Reading edits at a nanobody interface with an Asp23 family protein

The target, an Asp23 family protein from Geobacillus: MNTFRYRKRSAVEATLLTIVMMCVRGQTEVALDDCEVFITVAQGGRCRVTVKMSIRYGAPVMEVCRQLQQHIAEEIAAMTPYVAEAVDIVVKRLVMPEKNA

The starting binder, a nanobody: QVQLQESGGGLVQAGGSLRLSCAASGRTLSRIIDGWFRQAPGKEREFVATILWSTGRTYYTDSVKGRFTISRDNAKNTVYLQMNSLKPDDTAVYYCAATVIIGRTPGSLRTEKYWGQGTQVTVSS

Computed backbone of the complex, before any changes:
């Protein structure tokens, strides 16, 4: 994944992004305020999704990633003619609970 | 690696019914979603109805809600589309699709979509 390329938001990309963000917002262990989503659309109804995110300290990181990957792939395949040929998750950091919470 | 065989298409009068079947064979493990898509002449292929294997949750495009029902038979690896109250606007080639996991690591999931050959549904007025 390379962020140096020009990013263009088509109607397809907007739809896919909406689906991915719905999945991400459904994860209680993910810090939403620094989540980044990158989507590449290819010929033949194929797409690739990269989610860069931070996860709460102490969360079961591998299981969170597994569940999110599958949920994203499922929802894209269920509601669009696209297939997420790759769903990649990059965990940027683990974040501590807020001390005044 | 997944072969999909469709049946049940044909010509039907408006208001009639058809039942499409999609039998899956080959490496059918790791299937996560199956469903039906359609393509009318001059239009892009569109989602009609899909079903998750894990939970049985179903999805329908708005124009078919209340008229079409997707179901599955796990023992036969078969997905069905019951189409009732058919309209001329439902005329299209209907495609069965299956999405499978082809690779998984903690940081990456790879999937692939397989398509059937399509079956013509024609609704005459």
């Amino acid at each position: 994944m390379n962020t140096f390329r020009y990013r263009k938001r088509s109607a397809v990309e907007a739809t896919l992004l909406t689906i991915v963000m719905m999945c991400v917002r459904g994860q209680t262990e993910v810090a939403l305020d620094d989540c980044e989503v990158f989507i590449t659309v290819a010929q033949g109804g194929r797409c690739r999704v990269t989610v860069k995110m931070s996860i709460r300290y102490g969360a079961p990181v591998m299981e969170v990633c597994r569940q999110l990957q599958q949920h994203i792939a499922e929802e894209i395949a269920a509601m669009t003619p696209y297939v997420a040929e790759a769903v990649d998750i990059v965990v940027k950091r683990l974040v501590m609970p807020e001390k005044n919470a | 690696q997944v072969q999909l065989q469709e049946s049940g298409g044909g010509l039907v009068q408006a208001g009639g019914s058809l039942r499409l079947s999609c039998a899956a064979s080959g490496r059918t493990l790791s299937r996560i979603i199956d469903g039906w898509f359609r393509q009318a002449p001059g239009k892009e292929r569109e989602f009609v109805a899909t079903i998750l294997w894990s939970t049985g949750r179903t999805y329908y495009t708005d124009s078919v809600k209340g008229r079409f029902t997707i179901s599955r038979d796990n023992a036969k690896n078969t997905v069905y589309l019951q189409m009732n109250s058919l309209k001329p606007d439902d005329t299209a080639v209907y495609y069965c699709a299956a999405t499978v996991i082809i690779g998984r690591t903690p940081g990456s999931l790879r999937t692939e979509k397989y398509w059937g050959q399509g079956t013509q549904v024609t609704v005459s007025s």

The site covers a target helix from Met62 to Met79, the loop that follows, and a strand from Ala86 to Ile89, with Arg48 nearby. The binder's CDR1 and CDR2 loops meet the helix, while CDR3 also pairs with the strand. Numbering is sequential along each chain; below, Arg48 and residues 62 to 89 are the target's, and all others are the binder's. Every structure and outcome here is a computer prediction, and no binding was measured. Each design is compared with the baseline, the best design up to that point.

1. Binder Ser108 hydrogen-bonds to target Asp88, while Leu109 rests against Gln69 and pairs its backbone with Val87. What do Ser108→Gly and Leu109→Trp do together? Predicted affinity falls sharply. Gly108 only grazes Gln69 and Trp109 only grazes Gln70, with the bonds to the strand gone. Losing a hydroxyl and adding a bulky ring may both disturb the pairing.

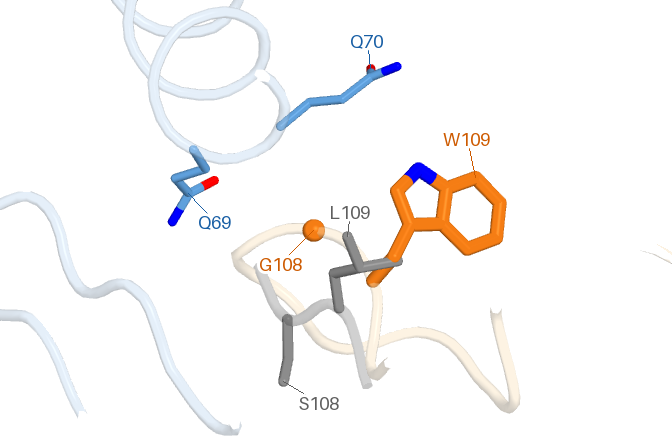
Binder edits Ser108→Gly and Leu109→Trp near target Gln69 and Gln70, with old side chains gray, new ones orange and target residues blue. In every panel, a dashed line is a polar contact in that particular model; the discussion ignores those that don't recur across predictions.

2. Arg57 forms a salt bridge with target Glu75, and Pro106 touches Met62 and makes a backbone hydrogen bond to Gln69. How do Arg57→Ser and Pro106→Val fare? The calculation disfavors them. Val106 keeps both contacts, but Ser57 has no lasting partner. The cost could lie in the missing charge or in the loss of proline's rigidity.

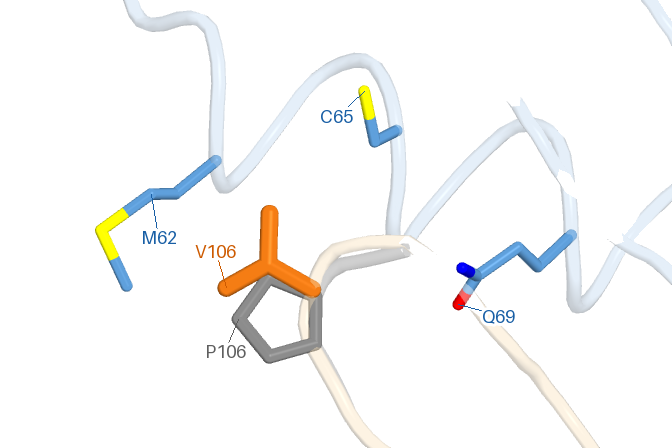
Binder edit Pro106→Val beside target Met62, Cys65 and Gln69.

3. Thr99 lies against target Ala77. What follows from Thr99→Val? The modelled interaction gets stronger, and this becomes the baseline. Val99 touches both Ala77 and Val83, so replacing a hydroxyl with a methyl probably suits this nonpolar patch. Elsewhere, Ser54 gains a hydrogen bond to Glu74, while Arg57 loses its salt bridge.

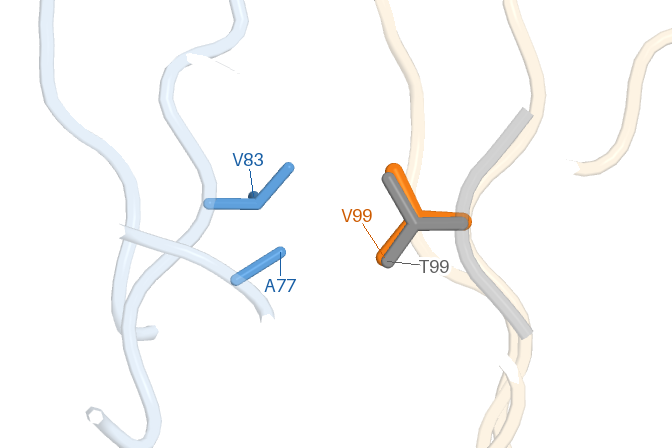
Binder edit Thr99→Val beside target Ala77 and Val83.

4. Tyr59 hydrogen-bonds to target Glu75 and covers Ala78 and Met79; Leu109 contacts Gln69 and Val87. What happens with Tyr59→Leu and Leu109→Tyr? Predicted affinity falls. Leu59, shorter and without a hydroxyl, hardly reaches the helix. Tyr109 lies against Gln69 and Gln70 but loses the Val87 backbone bond, and Arg110's salt bridge with Asp88 disappears. Either edit could be responsible.

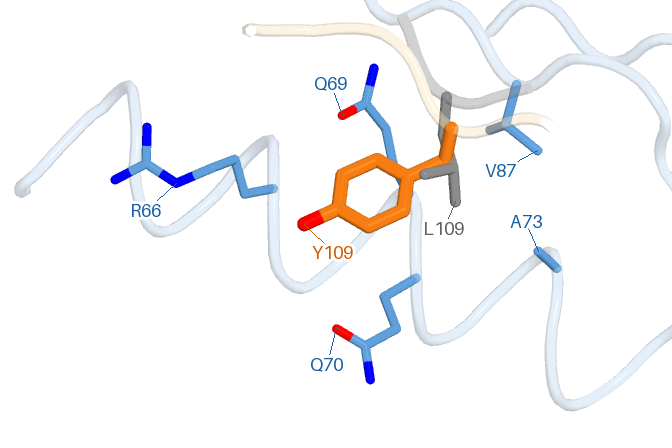
Binder edit Leu109→Tyr among target Arg66, Gln69, Gln70, Ala73 and Val87.

5. Thr50 sits against target Ala78 and hydrogen-bonds to its backbone. Arg104 bonds to Gln70, close to the like charge of Arg66. How does the design respond to Thr50→Gln and Arg104→Val? The modelled interaction weakens. Gln50 merely brushes Ala77, Val104 brushes Gln69, and framework residues Phe37 and Phe47 lose target contacts. Glutamine may be too long for its space, and valine's side chain cannot hydrogen-bond.

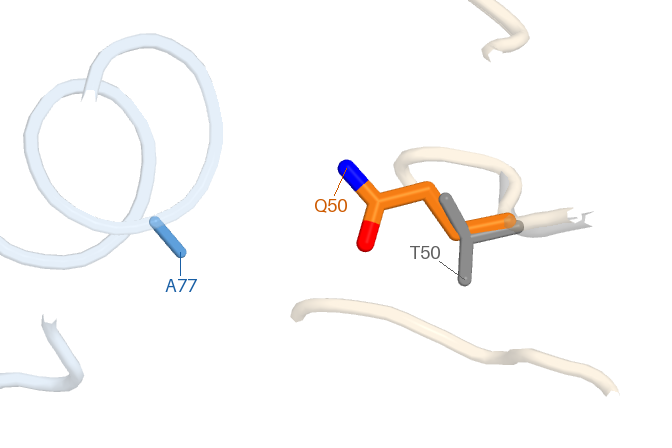
Binder edit Thr50→Gln near target Ala77, with the old binder overlaid on the new pose.

6. Gly107 uses its backbone to bond with target Gln69 and Ile89. Lys113 bonds to the backbone of Pro81 and Tyr82 and leans on Val83. What comes of Gly107→His and Lys113→Gly? The calculation strongly disfavors them and finds no reliable placement for the binder. Plausibly, histidine crowds the strand pairing while glycine removes an anchor on the target loop.

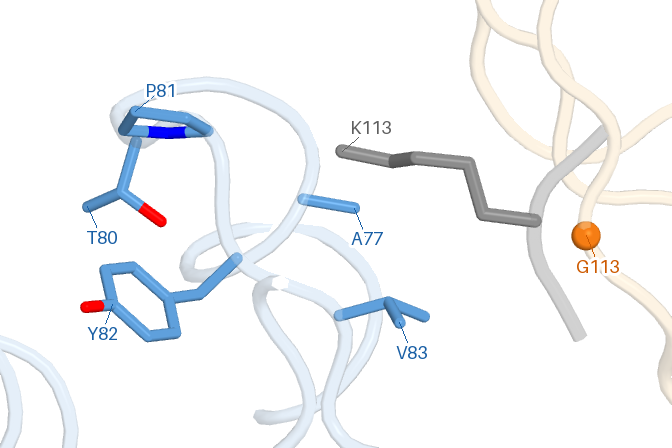
Binder edit Lys113→Gly, overlaid on the earlier pose, with target Ala77 and Thr80 to Val83.

7. With the same contacts at stake, what do Gly107→Arg and Lys113→Met do? Predicted affinity drops steeply, with no trustworthy pose. Methionine resembles lysine in length but cannot donate hydrogen bonds to backbone carbonyls, and arginine may not fit where glycine does. The two effects cannot be separated.

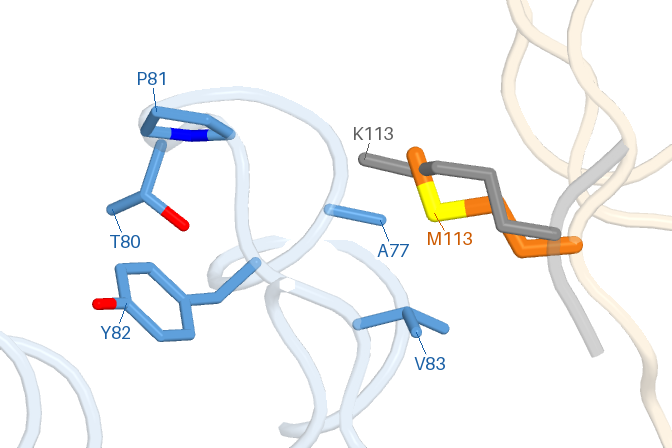
Binder edit Lys113→Met, overlaid on the earlier pose, with target Ala77 and Thr80 to Val83.

8. Val99 touches target Ala77 and Val83. What is the effect of Val99→Arg? The modelled interaction gets much weaker, and the binder's position becomes uncertain. This lone edit suggests that a long, charged side chain is a poor match for the small nonpolar patch.

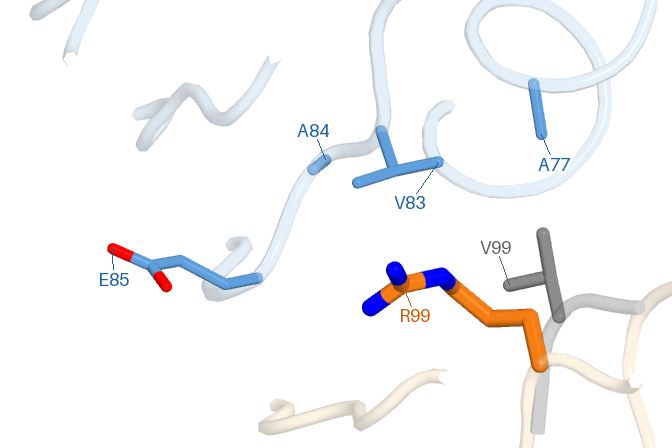
Binder edit Val99→Arg with target Ala77, Val83, Ala84 and Glu85.

9. Ser54 hydrogen-bonds to target Glu74, and Thr105 just brushes Gln69. Where do Ser54→Ala and Thr105→Ser lead? Predicted affinity goes down, although Arg57 recovers its salt bridge with Glu75. Ala54 cannot keep the Glu74 bond, and Ser105 remains at the margin. The lost bond is the likelier cause, though it is not tested alone.

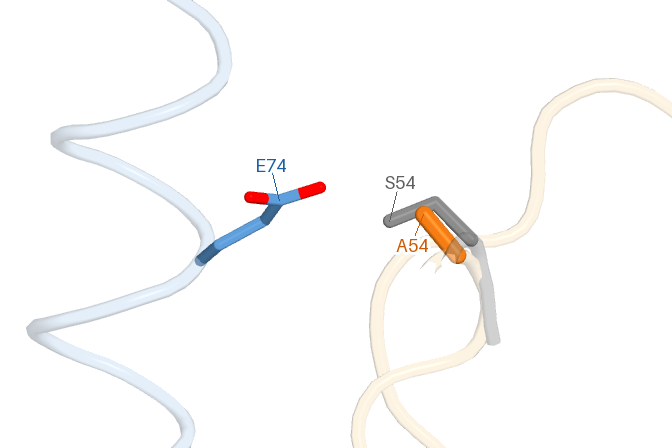
Binder edit Ser54→Ala near target Glu74.

10. Ile32 rests on target Ala73 and Glu74, and Leu109 contacts Gln69 and Val87. How are Ile32→Ser and Leu109→Gln judged? They are heavily disfavored by the calculation. Neither new residue holds a contact, and the binder shifts on the target. Making both side chains polar probably removes packing that keeps it seated.

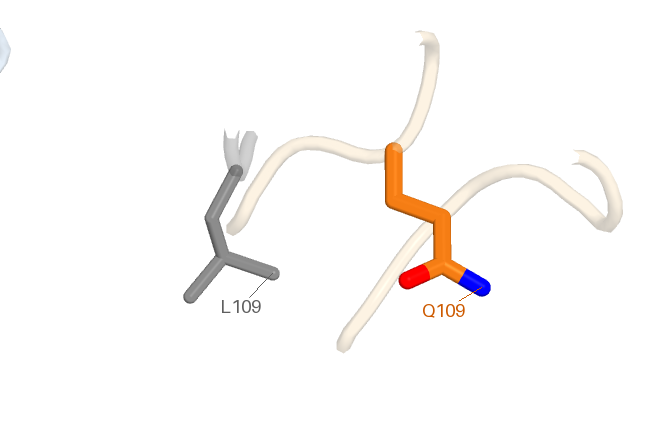
Binder edit Leu109→Gln, with the old binder overlaid on the new pose.

11. Thr50 both touches and hydrogen-bonds to target Ala78, while Pro106 lies on Met62. What results from Thr50→Ser and Pro106→Arg? The modelled interaction is weaker. Neither replacement keeps a stable contact, and Val99 loses Ala77. Serine retains a hydroxyl, so threonine's methyl may help position it; arginine may also be ill suited to nonpolar Met62.

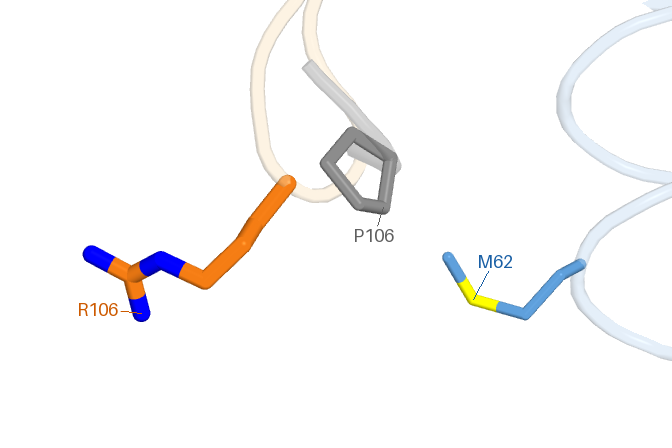
Binder edit Pro106→Arg near target Met62.

12. Ser108 bonds to target Asp88, and Lys113 contacts Pro81, Tyr82 and Val83. What about Ser108→Asn and Lys113→Asn? Predicted affinity falls a long way, and no dependable pose emerges. Asparagine can donate hydrogen bonds, but it may be too bulky at 108, or too short and uncharged at 113.

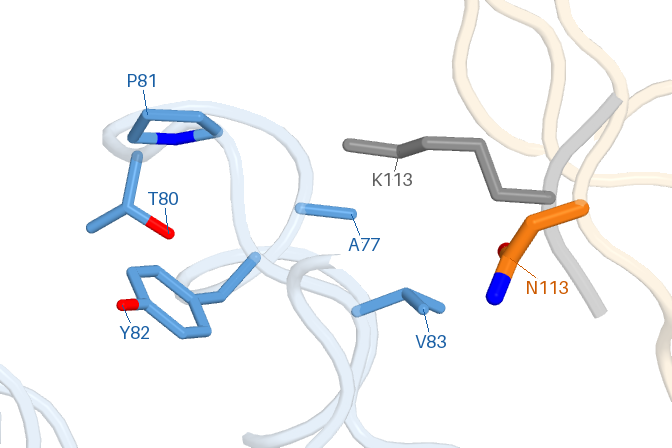
Binder edit Lys113→Asn, overlaid on the earlier pose, with target Ala77 and Thr80 to Val83.

13. Ile33 lies against target Glu74, Ala77 and Ala78, and Lys113 reaches Pro81, Tyr82 and Val83. How do Ile33→Val and Lys113→Arg compare with the baseline? The calculation favors them, and both are carried forward. Val33 keeps all three contacts, Arg113 retains only the Pro81 bond, and Leu52 now touches Ala78, while Phe37 and Phe47 lose contacts. These changes do not clearly explain the gain, but arginine preserves the long, positive donor missing from the other replacements at 113.

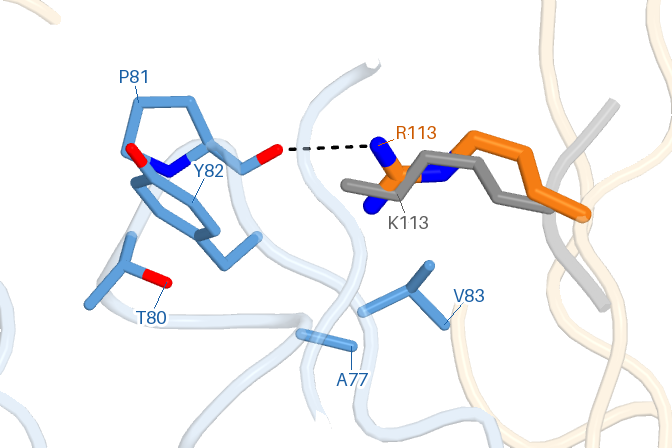
Binder edit Lys113→Arg with target Ala77 and Thr80 to Val83.

14. Ser54 hydrogen-bonds to target Glu74; Arg104 bonds to Gln70 and lies against positively charged Arg66. What do Ser54→Arg and Arg104→Gln bring? Predicted affinity rises, and both edits join the baseline. Arg54 forms a salt bridge with Glu74. Gln104 still rests on Arg66 and hydrogen-bonds to its backbone and to Gln69. Adding a charge pair may help, as may relieving repulsion while keeping hydrogen bonds, which valine at 104 cannot do.

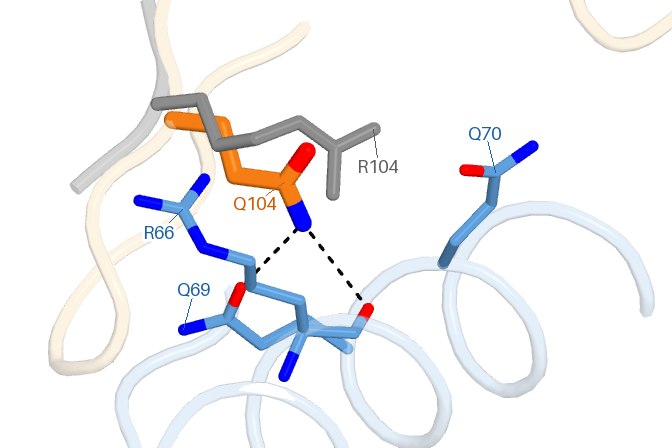
Binder edit Arg104→Gln among target Arg66, Gln69 and Gln70.

15. Gly107 pairs its backbone with target Ile89. Arg110, though near Arg48, lies on Ala86 and forms a salt bridge with Asp88. What follows Gly107→Asn and Arg110→Pro? The modelled interaction weakens greatly. Asn107 keeps the Ile89 bond, but Pro110 only skims Ala84 to Ala86, and Thr111's backbone pairing moves from Glu85 to Ala84. Proline is the likelier cause, since it removes the salt bridge and tends to distort strands.

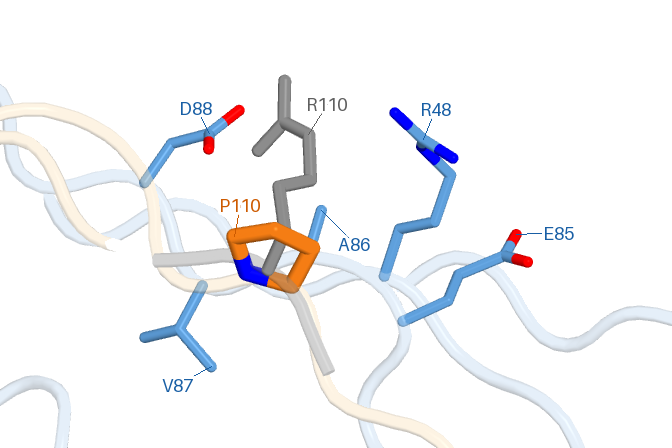
Binder edit Arg110→Pro with target Arg48 and Glu85 to Asp88.

16. Arg54 makes a salt bridge with target Glu74. What does Arg54→His do? Predicted affinity declines. His54 hydrogen-bonds to Gln70 instead. Shorter and mostly neutral, histidine appears unable to replace the charge pair, which supports a role for arginine here.

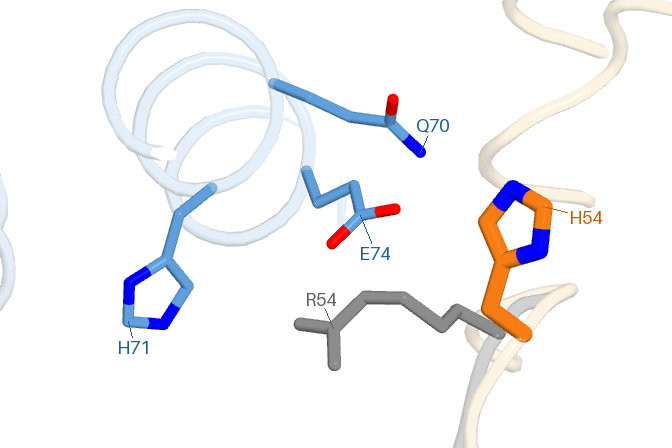
Binder edit Arg54→His near target Gln70, His71 and Glu74.

The best overall is design 14, carrying Ile33→Val, Ser54→Arg, Thr99→Val, Arg104→Gln and Lys113→Arg. The calculation favors it strongly over the start and is confident of its interface.

Its sequence: QVQLQESGGGLVQAGGSLRLSCAASGRTLSRIVDGWFRQAPGKEREFVATILWRTGRTYYTDSVKGRFTISRDNAKNTVYLQMNSLKPDDTAVYYCAAVVIIGQTPGSLRTERYWGQGTQVTVSS

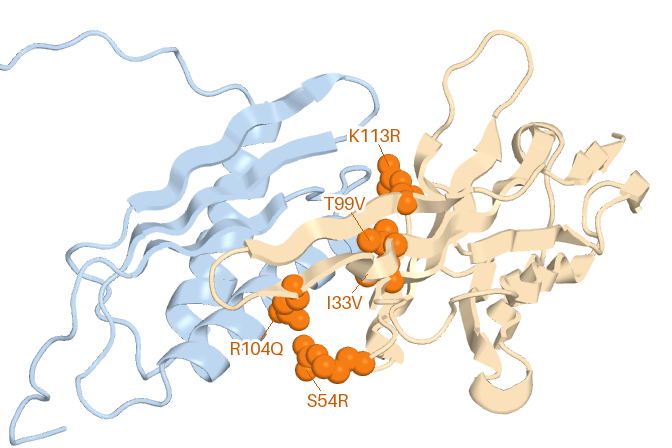
The final complex, with the target pale blue, the binder pale orange and side chains that differ from the start as orange spheres.

The predictions favor a binder that pairs with the target strand while covering the helix. Along the strand, they favor keeping Gly107, Ser108, Leu109, Arg110 and Thr111, which supply backbone bonds to Ile89, Val87 and Glu85 and two side-chain partners for Asp88. The carbonyl of target Pro81 appears to want a long, positive donor at 113.

On the helix, they favor compact nonpolar side chains at 32, 33 and 99 over target Ala73, Ala77 and Ala78, with Thr50 bonding to Ala78 and Pro106 on Met62. Glu74 suits arginine at 54, Glu75 suits tyrosine at 59, and Arg66 suits a neutral hydrogen-bonding residue at 104.

The calculation disfavors arginine at 99 and histidine at 54, each tested alone. On the less direct evidence of paired edits, it also argues against larger side chains at 107, aromatic or polar ones at 109, proline at 110 and uncharged residues at 113.